User: The target is a methyltransferase from Pseudonocardia, and the binder is a 67-residue minibinder.
Target sequence: MLLAALPREHYRLGAEPGCGPGALTRELAGRCRRLVASDVVAEAVAATTAATAGSPGTEVHRSDVDDAAAVPDGADLVVLCDVLHHLLPARIDAVLDRVAGSVPAGGDVVVAHRLQWPAEAPTDARAVHRRVCGDDRFTTVVEHVDDDLLLHVVRRR
Starting binder sequence: NNPVRFRVILPPSPGRPRFEQRFAAGLTIDARPNERGEVELDVVARDGSPALRALAERAIRDIAPAL

Predicted starting complex, target first:
């Protein structure tokens, strides 16, 4: 569903902080000339590296989502799938500041979260999406809504 | 320009998906299951421009394997 929502077919430099085992990373690799995936969990980095071994434009490294290395300067696609709702609000703001500084005008940021997430998550998914979509540094260009998934694409002003 | 509307019928999906995708460029895709479990995509484009046609075709192409 996330790939269907992308407003462009191809991107020059994508970033996927919190890549997990690399299932989405493999799909994104086909849409990006270069892709930088990262995760704080070393096992996730290893799994994603293996899953993308046939994709020479894909780099995978260990990083926290709010670290500078997670989103390289000039990324024209940033994908935050099931990532931000794990963070307290101050860390969410730090990630958004990083993304806004790294993504050039006209670049796209995808935010996607499950709506039925358990209450133990620090931040509610709807509140995350309101925060991202209400940020004046971005404009919303795609909205996807279903019973279980909230997804937005915002474009850097 | 006149809006362009069409429907696409995709193979059955056991999840019985229901969703809406709205593109600010002027495209809406509304998906629902039918009685046979097939996925019906109702597509509305603001106009018949080549850009919106290309966007609709890519979005539909990407939806089908995701179901």
């Amino acid at each position: 569903m996330l790939l269907a929502a992308l407003p462009r077919e191809h991107y020059r430099l994508g970033a996927e902080p919190g890549c997990g085992p690399g299932a989405l990373t493999r799909e994104l690799a086909g849409r990006c000339r270069r892709l930088v995936a990262s995760d704080v969990v070393a096992e996730a980095v290893a799994a994603t590296t293996a899953a993308t071994a046939g994709s020479p434009g894909t780099e995978v490294h260990r990083s926290d989502v709010d670290d500078a290395a997670a989103v390289p300067d000039g990324a024209d696609l940033v994908v935050l799938c099931d990532v931000l709702h794990h963070l307290l609000p101050a860390r969410i703001d730090a990630v958004l500041d990083r993304v806004a500084g790294s993504v050039p005008a006209g670049g796209d940021v995808v935010v996607a979260h499950r709506l039925q997430w358990p209450a133990e998550a620090p931040t509610d998914a709807r509140a995350v999406h309101r925060r991202v979509c209400g940020d004046d540094r971005f404009t919303t260009v795609v909205e996807h809504v279903d019973d279980d998934l909230l997804l937005h694409v915002v474009r850097r002003r | 320009n006149n809006p362009v509307r069409f429907r696409v019928i995709l193979p059955p999906s056991p999840g019985r998906p229901r969703f809406e995708q709205r593109f600010a460029a002027g495209l809406t895709i509304d998906a629902r299951p039918n009685e046979r479990g097939e996925v019906e995509l109702d597509v509305v484009a603001r106009d018949g421009s080549p850009a919106l046609r290309a966007l609709a075709e890519r979005a539909i192409r990407d939806i089908a394997p995701a179901l």
Everything discussed here, structures and outcomes alike, is computed; nothing has been measured in an assay. Start with Q21L. Gln21 sits on the binder's strand 2, where it hydrogen-bonds to the target's His144 and packs against it. Is predicted binding preserved, improved, or reduced following this substitution?

Expert: Improved, by the prediction, so Leu21 enters the best design so far. It still packs on His144 and now also covers the target's Ala4 and Ala5. A nonpolar side chain probably suits those alanines better than a polar amide, even at the cost of a hydrogen bond.

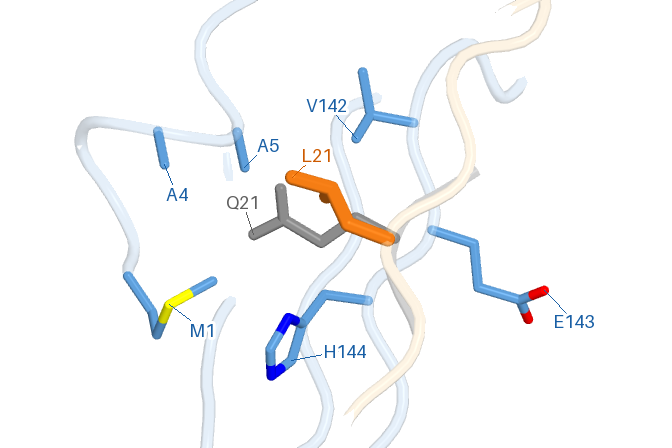
Q21L with the old side chain in gray, the new one in orange, and target residues including Ala4, Ala5 and His144 in blue. Dashes in these pictures mark polar contacts in a single prediction; the description keeps to bonds found in a majority of the models.

User: Now A24R on that design. Ala24 lies in the loop after strand 2, packing on the target's Val141 and pairing with it backbone to backbone. Would this substitution hurt how the binder is predicted to stick to the target?

Expert: Yes, it's predicted to hurt, and by a large margin. Ala24 stays. The model doesn't settle on a trustworthy bound arrangement, so there are no new contacts to read and the cause remains open.

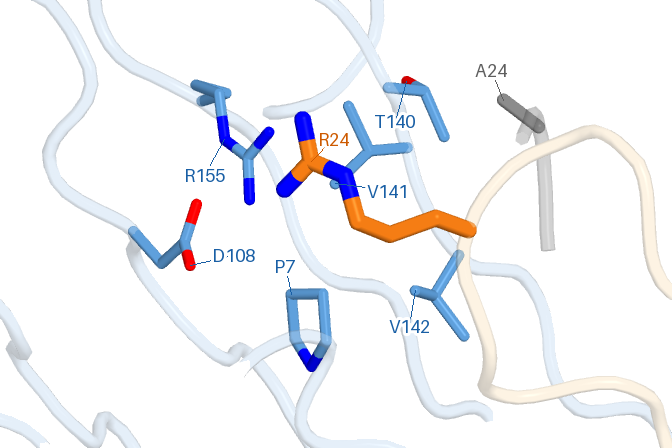
A24R laid onto the earlier design's pose, with target residues including Thr140, Val141 and Val142.

User: Next, A59L + D62Y, both on helix 1. Ala59 makes only slight contact with the target's Ala4, while Asp62 packs on Leu3 and Ala4 and forms a salt bridge with Arg31. Would you be able to tell me whether this variant damages the modelled interface?

Expert: Yes, binding likely suffers, with a large predicted loss, and neither substitution is kept. Again no reliable placement emerges. Tyr62 cannot carry the negative charge that Asp62 offers Arg31, which may contribute, but the two changes can't be separated here.

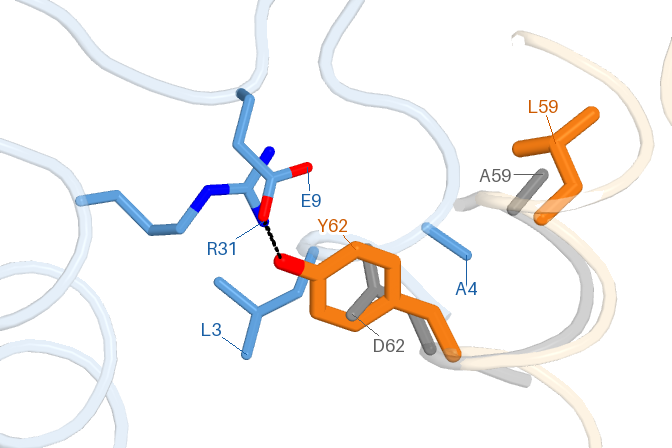
A59L and D62Y beside the target's Leu3, Ala4, Glu9 and Arg31.

User: What about E20R + A45L? Glu20, on strand 2, pairs through its backbone with the target's Val145. Ala45, on strand 4, has no lasting contact with the target. Is predicted binding preserved, improved, or reduced?

Expert: Improved, according to the model, so both substitutions join the best design so far. Arg20 keeps the backbone pairing, and Leu45 still makes no steady contact. The listed contacts therefore don't explain the gain. One possibility is that a positive charge is more welcome than a negative one near the target's acidic Glu143 and Asp146.

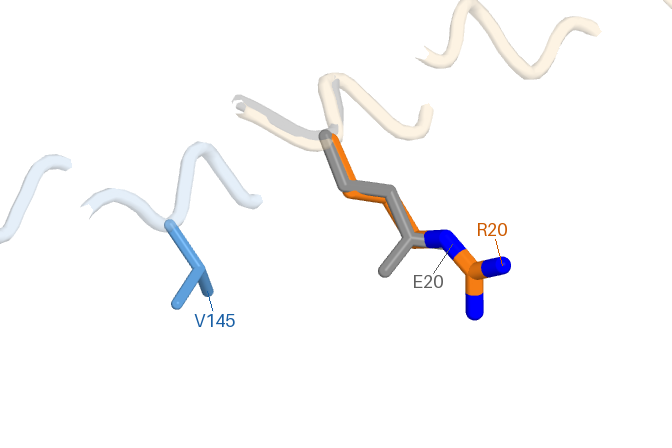
E20R beside the target's Val145.

User: Try A24R + V44K on this updated design. Ala24 still pairs with and packs on Val141; Val44, on strand 4, has no steady target contact. Would that hurt predicted binding?

Expert: No, likely no real effect, so the best design so far is unchanged. Arg24 keeps both Val141 contacts, and its side chain adds hydrogen bonds to Thr139 and to the backbone of Thr140. Lys44 touches nothing steadily. The extra bonds bring no predicted gain, perhaps because they form at a polar, exposed edge.

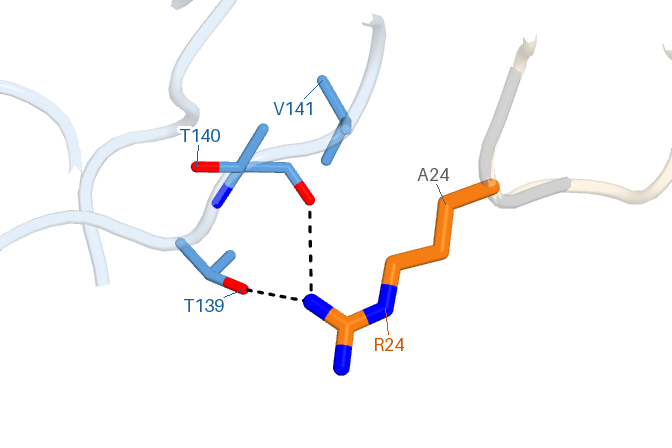
A24R beside the target's Thr139, Thr140 and Val141.

User: Back to position 21, with L21W. Leu21 currently packs on the target's Ala4, Ala5 and His144. Would you be able to tell me whether the larger aromatic residue damages the predicted interface?

Expert: Yes, binding likely suffers, and severely, so Leu21 remains. The prediction offers no dependable pose for the Trp21 variant. The bulky ring may simply be too large for the space Leu21 occupies.

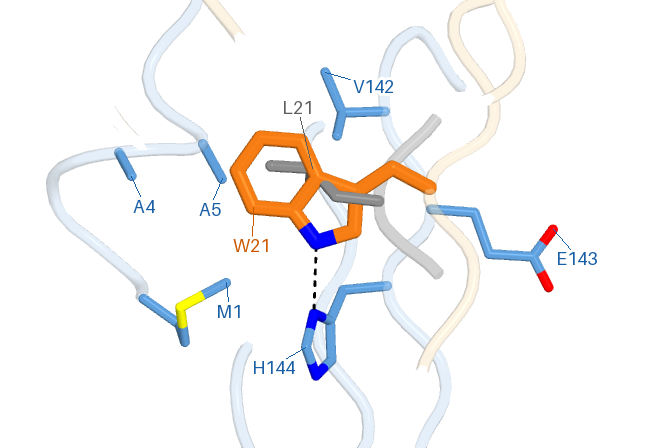
L21W near target residues including Met1, Ala4, Ala5 and His144.

User: Then R22K + D62A. Arg22, on strand 2, pairs through its backbone with the target's Glu143. Asp62 packs on Leu3 and Ala4 and holds its salt bridge with Arg31. Is predicted binding preserved, improved, or reduced?

Expert: Reduced, by a clear predicted margin; neither substitution is carried forward. Lys22 retains the backbone pairing, but Ala62 packs only on Ala4. Losing the charge partner for Arg31 is a likely contributor, though the variant doesn't isolate it.

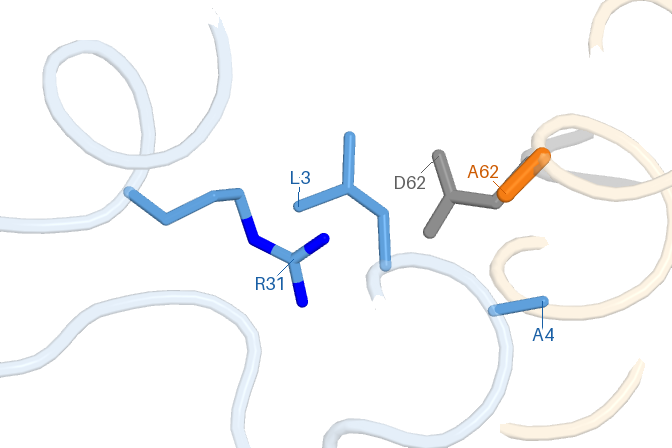
D62A beside the target's Leu3, Ala4 and Arg31.

User: Consider L21H + A24R. Leu21 packs on Ala4, Ala5 and His144, and Ala24 lines up with Val141. Would the pair hurt how the binder is expected to hold on?

Expert: Yes, it's predicted to hurt badly, and the best design so far stands. His21 gains a hydrogen bond to His144 and contact with Met1, but leaves Ala5. Arg24 keeps its Val141 contacts, packs on Thr139 and bonds to the backbone of Thr140. Elsewhere, the binder's Ile63 comes away from Met1. Histidine's polarity may suit this nonpolar patch poorly, but the pair leaves that unproven.

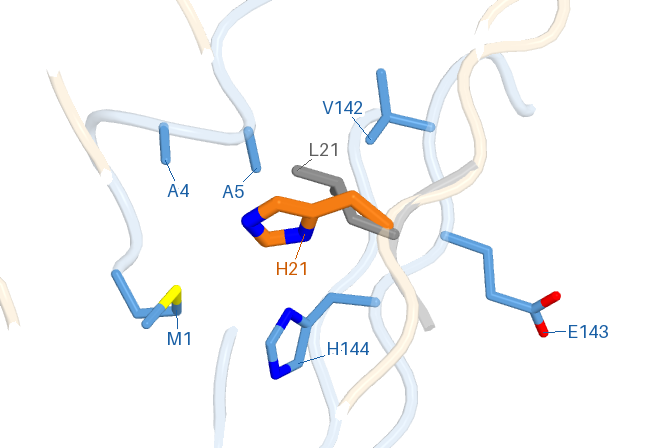
L21H near target residues including Met1, Ala4, Ala5 and His144.

User: How about R22Y alone? Arg22 pairs through its backbone with Glu143 on the target. Would you be able to tell me whether this substitution damages the modelled interface?

Expert: Yes, binding likely suffers, with a large predicted drop, so Arg22 stays. The binder shifts to a different placement, and Tyr22 has no steady contact there. Removing a positive charge that sits near Glu143 may be part of the reason.

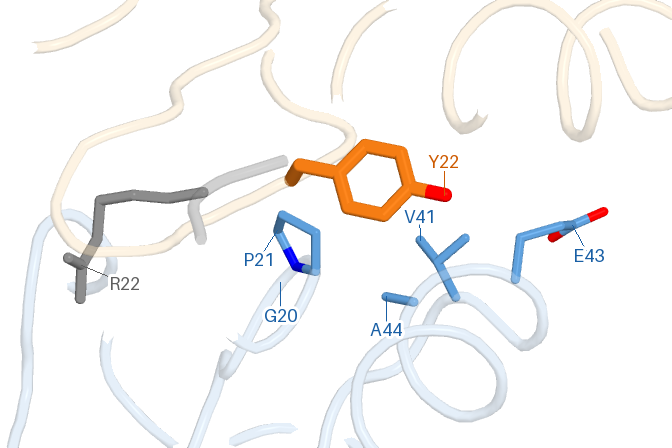
R22Y with the old binder laid onto the new pose, near the target's Gly20, Pro21, Val41, Glu43 and Ala44.

User: Next is R20I + A24N. Arg20 pairs through its backbone with Val145, and Ala24 pairs with and packs on Val141. Is predicted binding preserved, improved, or reduced?

Expert: Reduced, in the model's estimate, and neither substitution is kept. Yet Ile20 and Asn24 retain every one of those contacts, so the contacts don't account for the loss. The missing positive charge at position 20 may matter, given the acidic residues nearby.

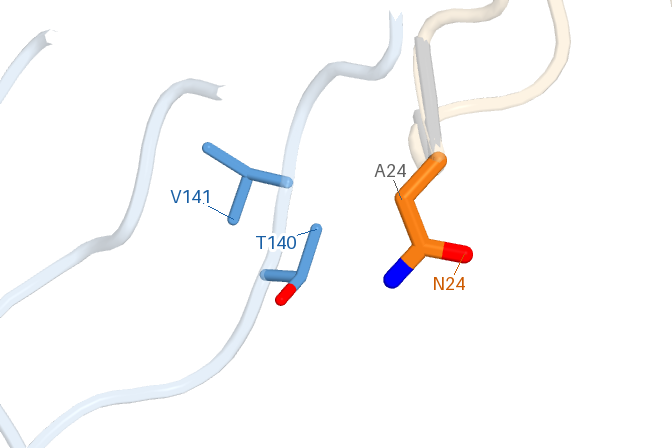
A24N beside the target's Thr140 and Val141.

User: And A24R + D30I? Ala24 is as before, and Asp30, on strand 3, has no steady target contact. Would this hurt predicted binding?

Expert: No, likely no real effect, and the best design so far stays as it is. Arg24 keeps its Val141 contacts and hydrogen-bonds to Thr139, while Ile30 remains without steady contact. Arg20 also gains a salt bridge with Glu143. As with the earlier Arg24 and Lys44 pair, added polar contacts don't translate into a predicted gain.

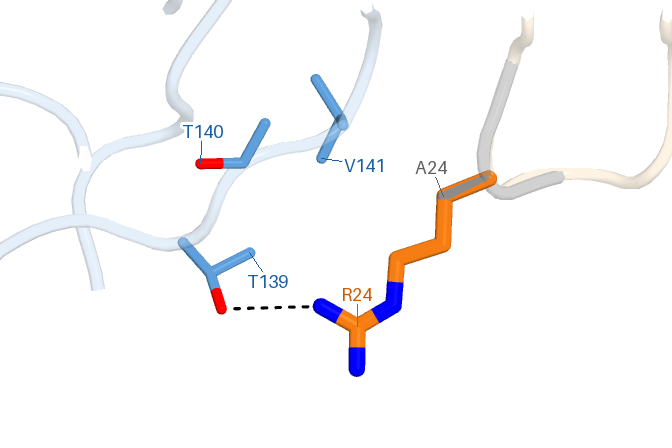
A24R beside the target's Thr139, Thr140 and Val141.

User: Move to helix 1, with R58E + A59Q. Arg58 hydrogen-bonds to the backbone of the target's Pro7 and packs on Arg8 and Glu9, though it also sits near the like-charged Arg31. Ala59 makes slight contact with Ala4. Would you be able to tell me whether the variant damages the predicted interface?

Expert: Yes, binding likely suffers, by a large margin, and both original residues stay. No credible bound pose results. Placing negative Glu58 near the target's negative Glu9 is a plausible problem, but Gln59 changes at the same time.

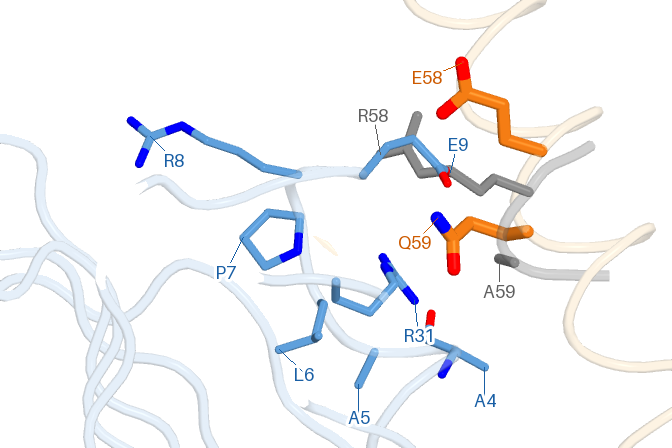
R58E and A59Q near target residues including Ala4, Pro7, Glu9 and Arg31.

User: What of L21M + R58K? Leu21 packs on Ala4, Ala5 and His144; Arg58 has the contacts just described. Is predicted binding preserved, improved, or reduced?

Expert: Improved, the prediction says, so Met21 and Lys58 both enter the best design so far. Met21 keeps Leu21's contacts and adds Met1, though Ile63 loses its own contact there. Lys58 hydrogen-bonds to the backbones of Leu3, Ala4 and Leu6 and still packs on Glu9. Met21's nonpolar reach may help, but the gain can't be divided between the two.

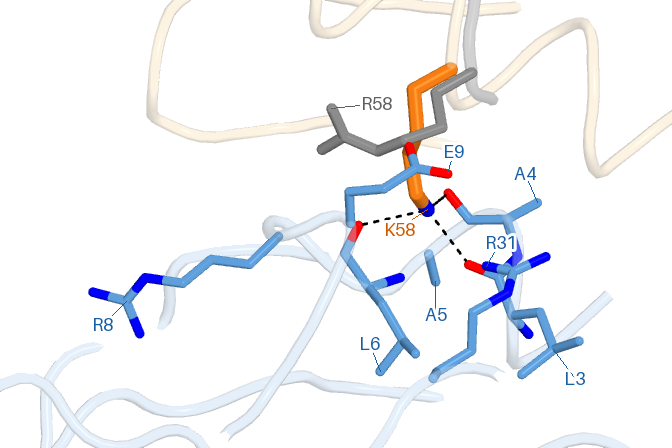
R58K near target residues including Leu3, Ala4, Leu6, Glu9 and Arg31.

User: Now F23L + A59S. Phe23, on strand 2, packs on the target's Ala5 and Val142, and Ala59 only grazes Ala4. Would this hurt predicted binding?

Expert: Yes, it's predicted to hurt a great deal, and neither substitution is kept. Leu23 holds Val142 but loses Ala5, and Ser59 has no steady contact. Met21 also loses Met1 and Ala4, the binder's Leu55 loses Pro7, and Asp62 ends up near like-charged Glu9. Leucine's smaller side chain probably covers less of this surface, though Ser59 may share the blame.

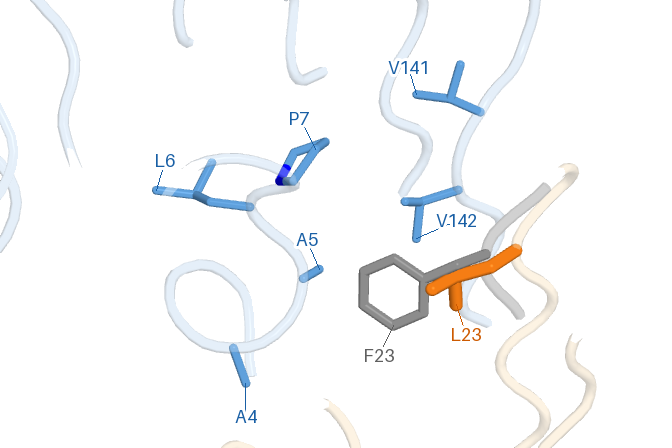
F23L near target residues including Ala5, Pro7 and Val142.

User: Next, M21S + R22V. Met21 packs on Met1, Ala4, Ala5 and His144, while Arg22 pairs through its backbone with Glu143. Would you be able to tell me whether these substitutions damage the computed interface?

Expert: Yes, binding likely suffers, with another large predicted loss, so Met21 and Arg22 remain. Val22 keeps the backbone pairing. Ser21 has only a hydrogen bond to His144 in place of all that packing, and so small and polar a residue probably covers the nonpolar patch poorly.

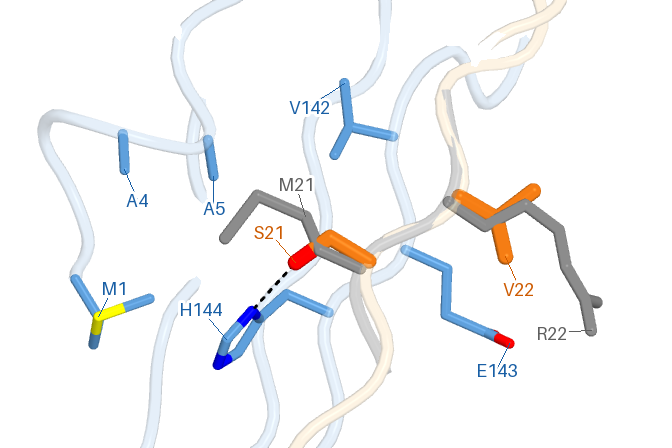
M21S and R22V near target residues including Met1, Ala4, Ala5, Glu143 and His144.

User: Then A24R + K58R. Ala24 pairs with and packs on Val141. Lys58 bonds to the backbones of Leu3, Ala4 and Leu6 and packs on Glu9. Is predicted binding preserved, improved, or reduced?

Expert: Reduced, on the model's reckoning, and the best design so far is unchanged. Arg24 keeps Val141 and packs on Thr139. Arg58 still packs on Glu9, but swaps Lys58's three backbone partners for Pro7 alone, and Leu55 loses Pro7. Those lost hydrogen bonds may explain the drop, although Arg24 is present too.

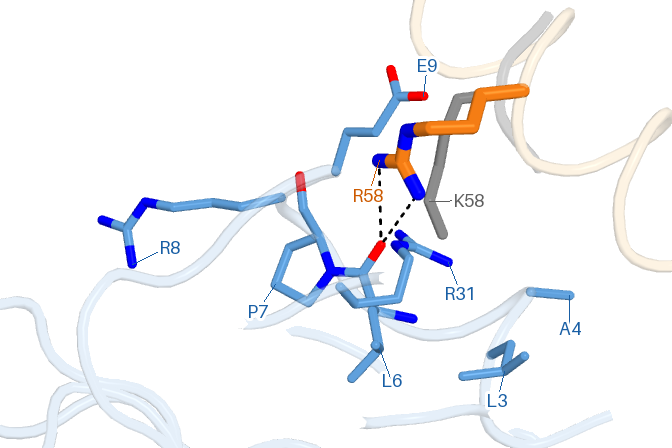
K58R near target residues including Leu3, Ala4, Leu6, Pro7 and Glu9.

User: And K58W by itself, giving up the same Lys58 contacts? Would it hurt how the binder is predicted to stick?

Expert: Yes, it's predicted to hurt severely, so Lys58 stays. Trp58 packs on Glu9 and does nothing else steadily. It has no positive charge to offer Glu9, which probably makes it a poor replacement.

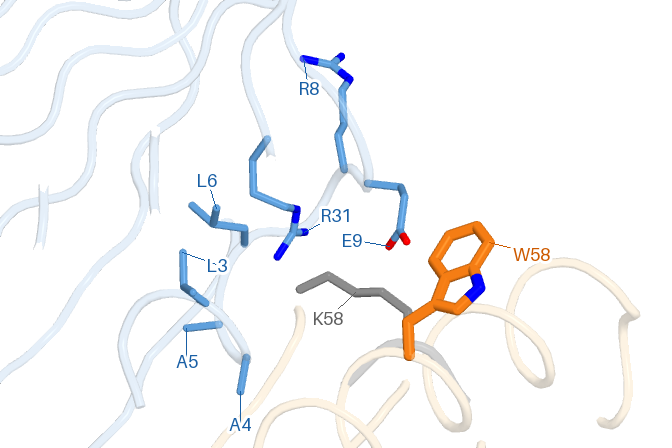
K58W near target residues including Leu3, Ala4, Leu6, Glu9 and Arg31.

User: Consider F19Y + M21D on strand 2. Phe19 packs on the target's Met1, His144 and Asp146; Met21 covers Met1, Ala4, Ala5 and His144. Would you be able to tell me whether this damages the predicted interface?

Expert: Yes, binding likely suffers, again by a large margin, and neither substitution is adopted. No convincing pose appears. A charged Asp21 is probably unwelcome against methionine and alanines, but Tyr19's share is unknown.

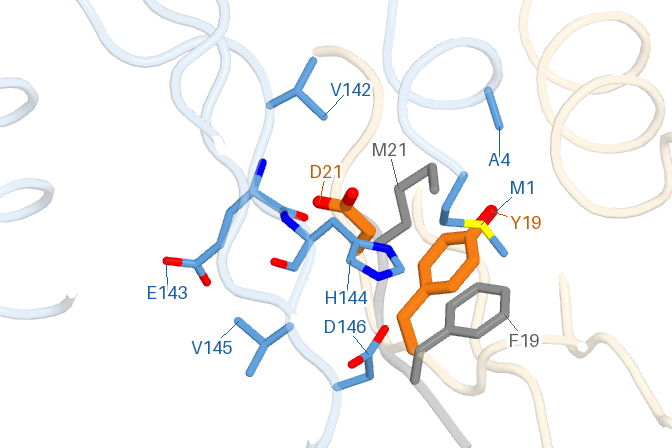
F19Y and M21D laid onto the earlier design's pose, with target residues including Met1, Ala4, His144 and Asp146.

User: What about A59K, where Ala59 makes only slight contact with Ala4? Is predicted binding preserved, improved, or reduced?

Expert: Reduced, and heavily, in the prediction; Ala59 is retained. Lys59 does hydrogen-bond to the backbones of Ala4 and Leu6, and Lys58 gains a salt bridge with Glu9. But Lys58 loses Leu3, Met21 loses Ala4, Leu55 loses Pro7, and Asp62 lies near like-charged Glu9. The new polar contacts apparently don't repay the disturbed packing.

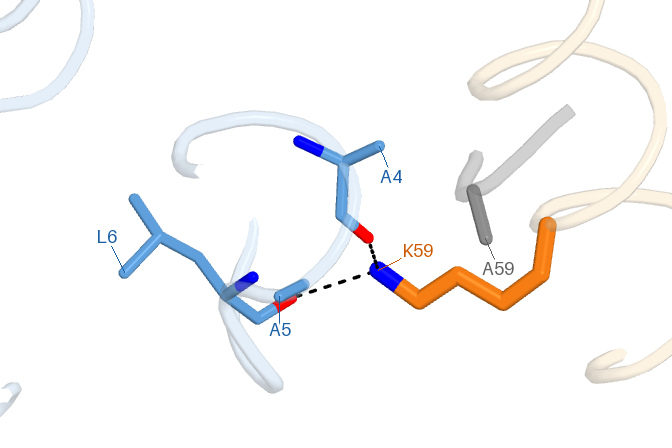
A59K beside the target's Ala4, Ala5 and Leu6.

User: Which design ends up as the overall best?

Expert: The one carrying E20R + Q21M + A45L + R58K relative to the start, with a large predicted improvement overall.
Final binder sequence: NNPVRFRVILPPSPGRPRFRMRFAAGLTIDARPNERGEVELDVVLRDGSPALRALAEKAIRDIAPAL

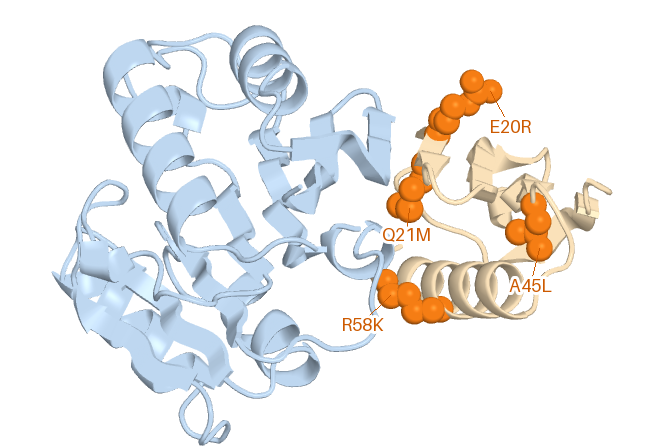
The whole final complex, with the target pale blue, the binder pale orange, and side chains that differ from the start shown as orange spheres.

User: So what does this target want from a binder?

Expert: The predictions favor a strand running along the target's Val141 to Asp146, braced by a helix over its first residues and Arg31.

On the strand, position 21 wants a flexible, nonpolar side chain of medium size. Leucine improves on glutamine by itself, and methionine is in the best design, though it arrives with Lys58. Tryptophan alone fails; histidine, serine and aspartate fare badly in combinations. Phe19 and Phe23 supply aromatic packing and are best kept, although their replacements were only tested alongside other changes. Arg22 is worth keeping near Glu143, and arginine at position 20 looks favorable, with less certainty. Position 24 is best left as alanine: arginine ranges from neutral to strongly harmful depending on the design around it.

On the helix, position 58 favors lysine, which can reach the target's backbone and sit beside Glu9. Tryptophan is a poor choice there, and glutamate looks like one. Asp62 appears valuable opposite Arg31, and Arg61 forms a salt bridge with Glu9, though no variant tests it. Position 59 should stay alanine: lysine alone is strongly unfavorable, and every other change there comes within a failing pair.

Avoid polar or oversized residues against Ala4 and Ala5, and don't count hydrogen bonds as progress if they cost packing elsewhere.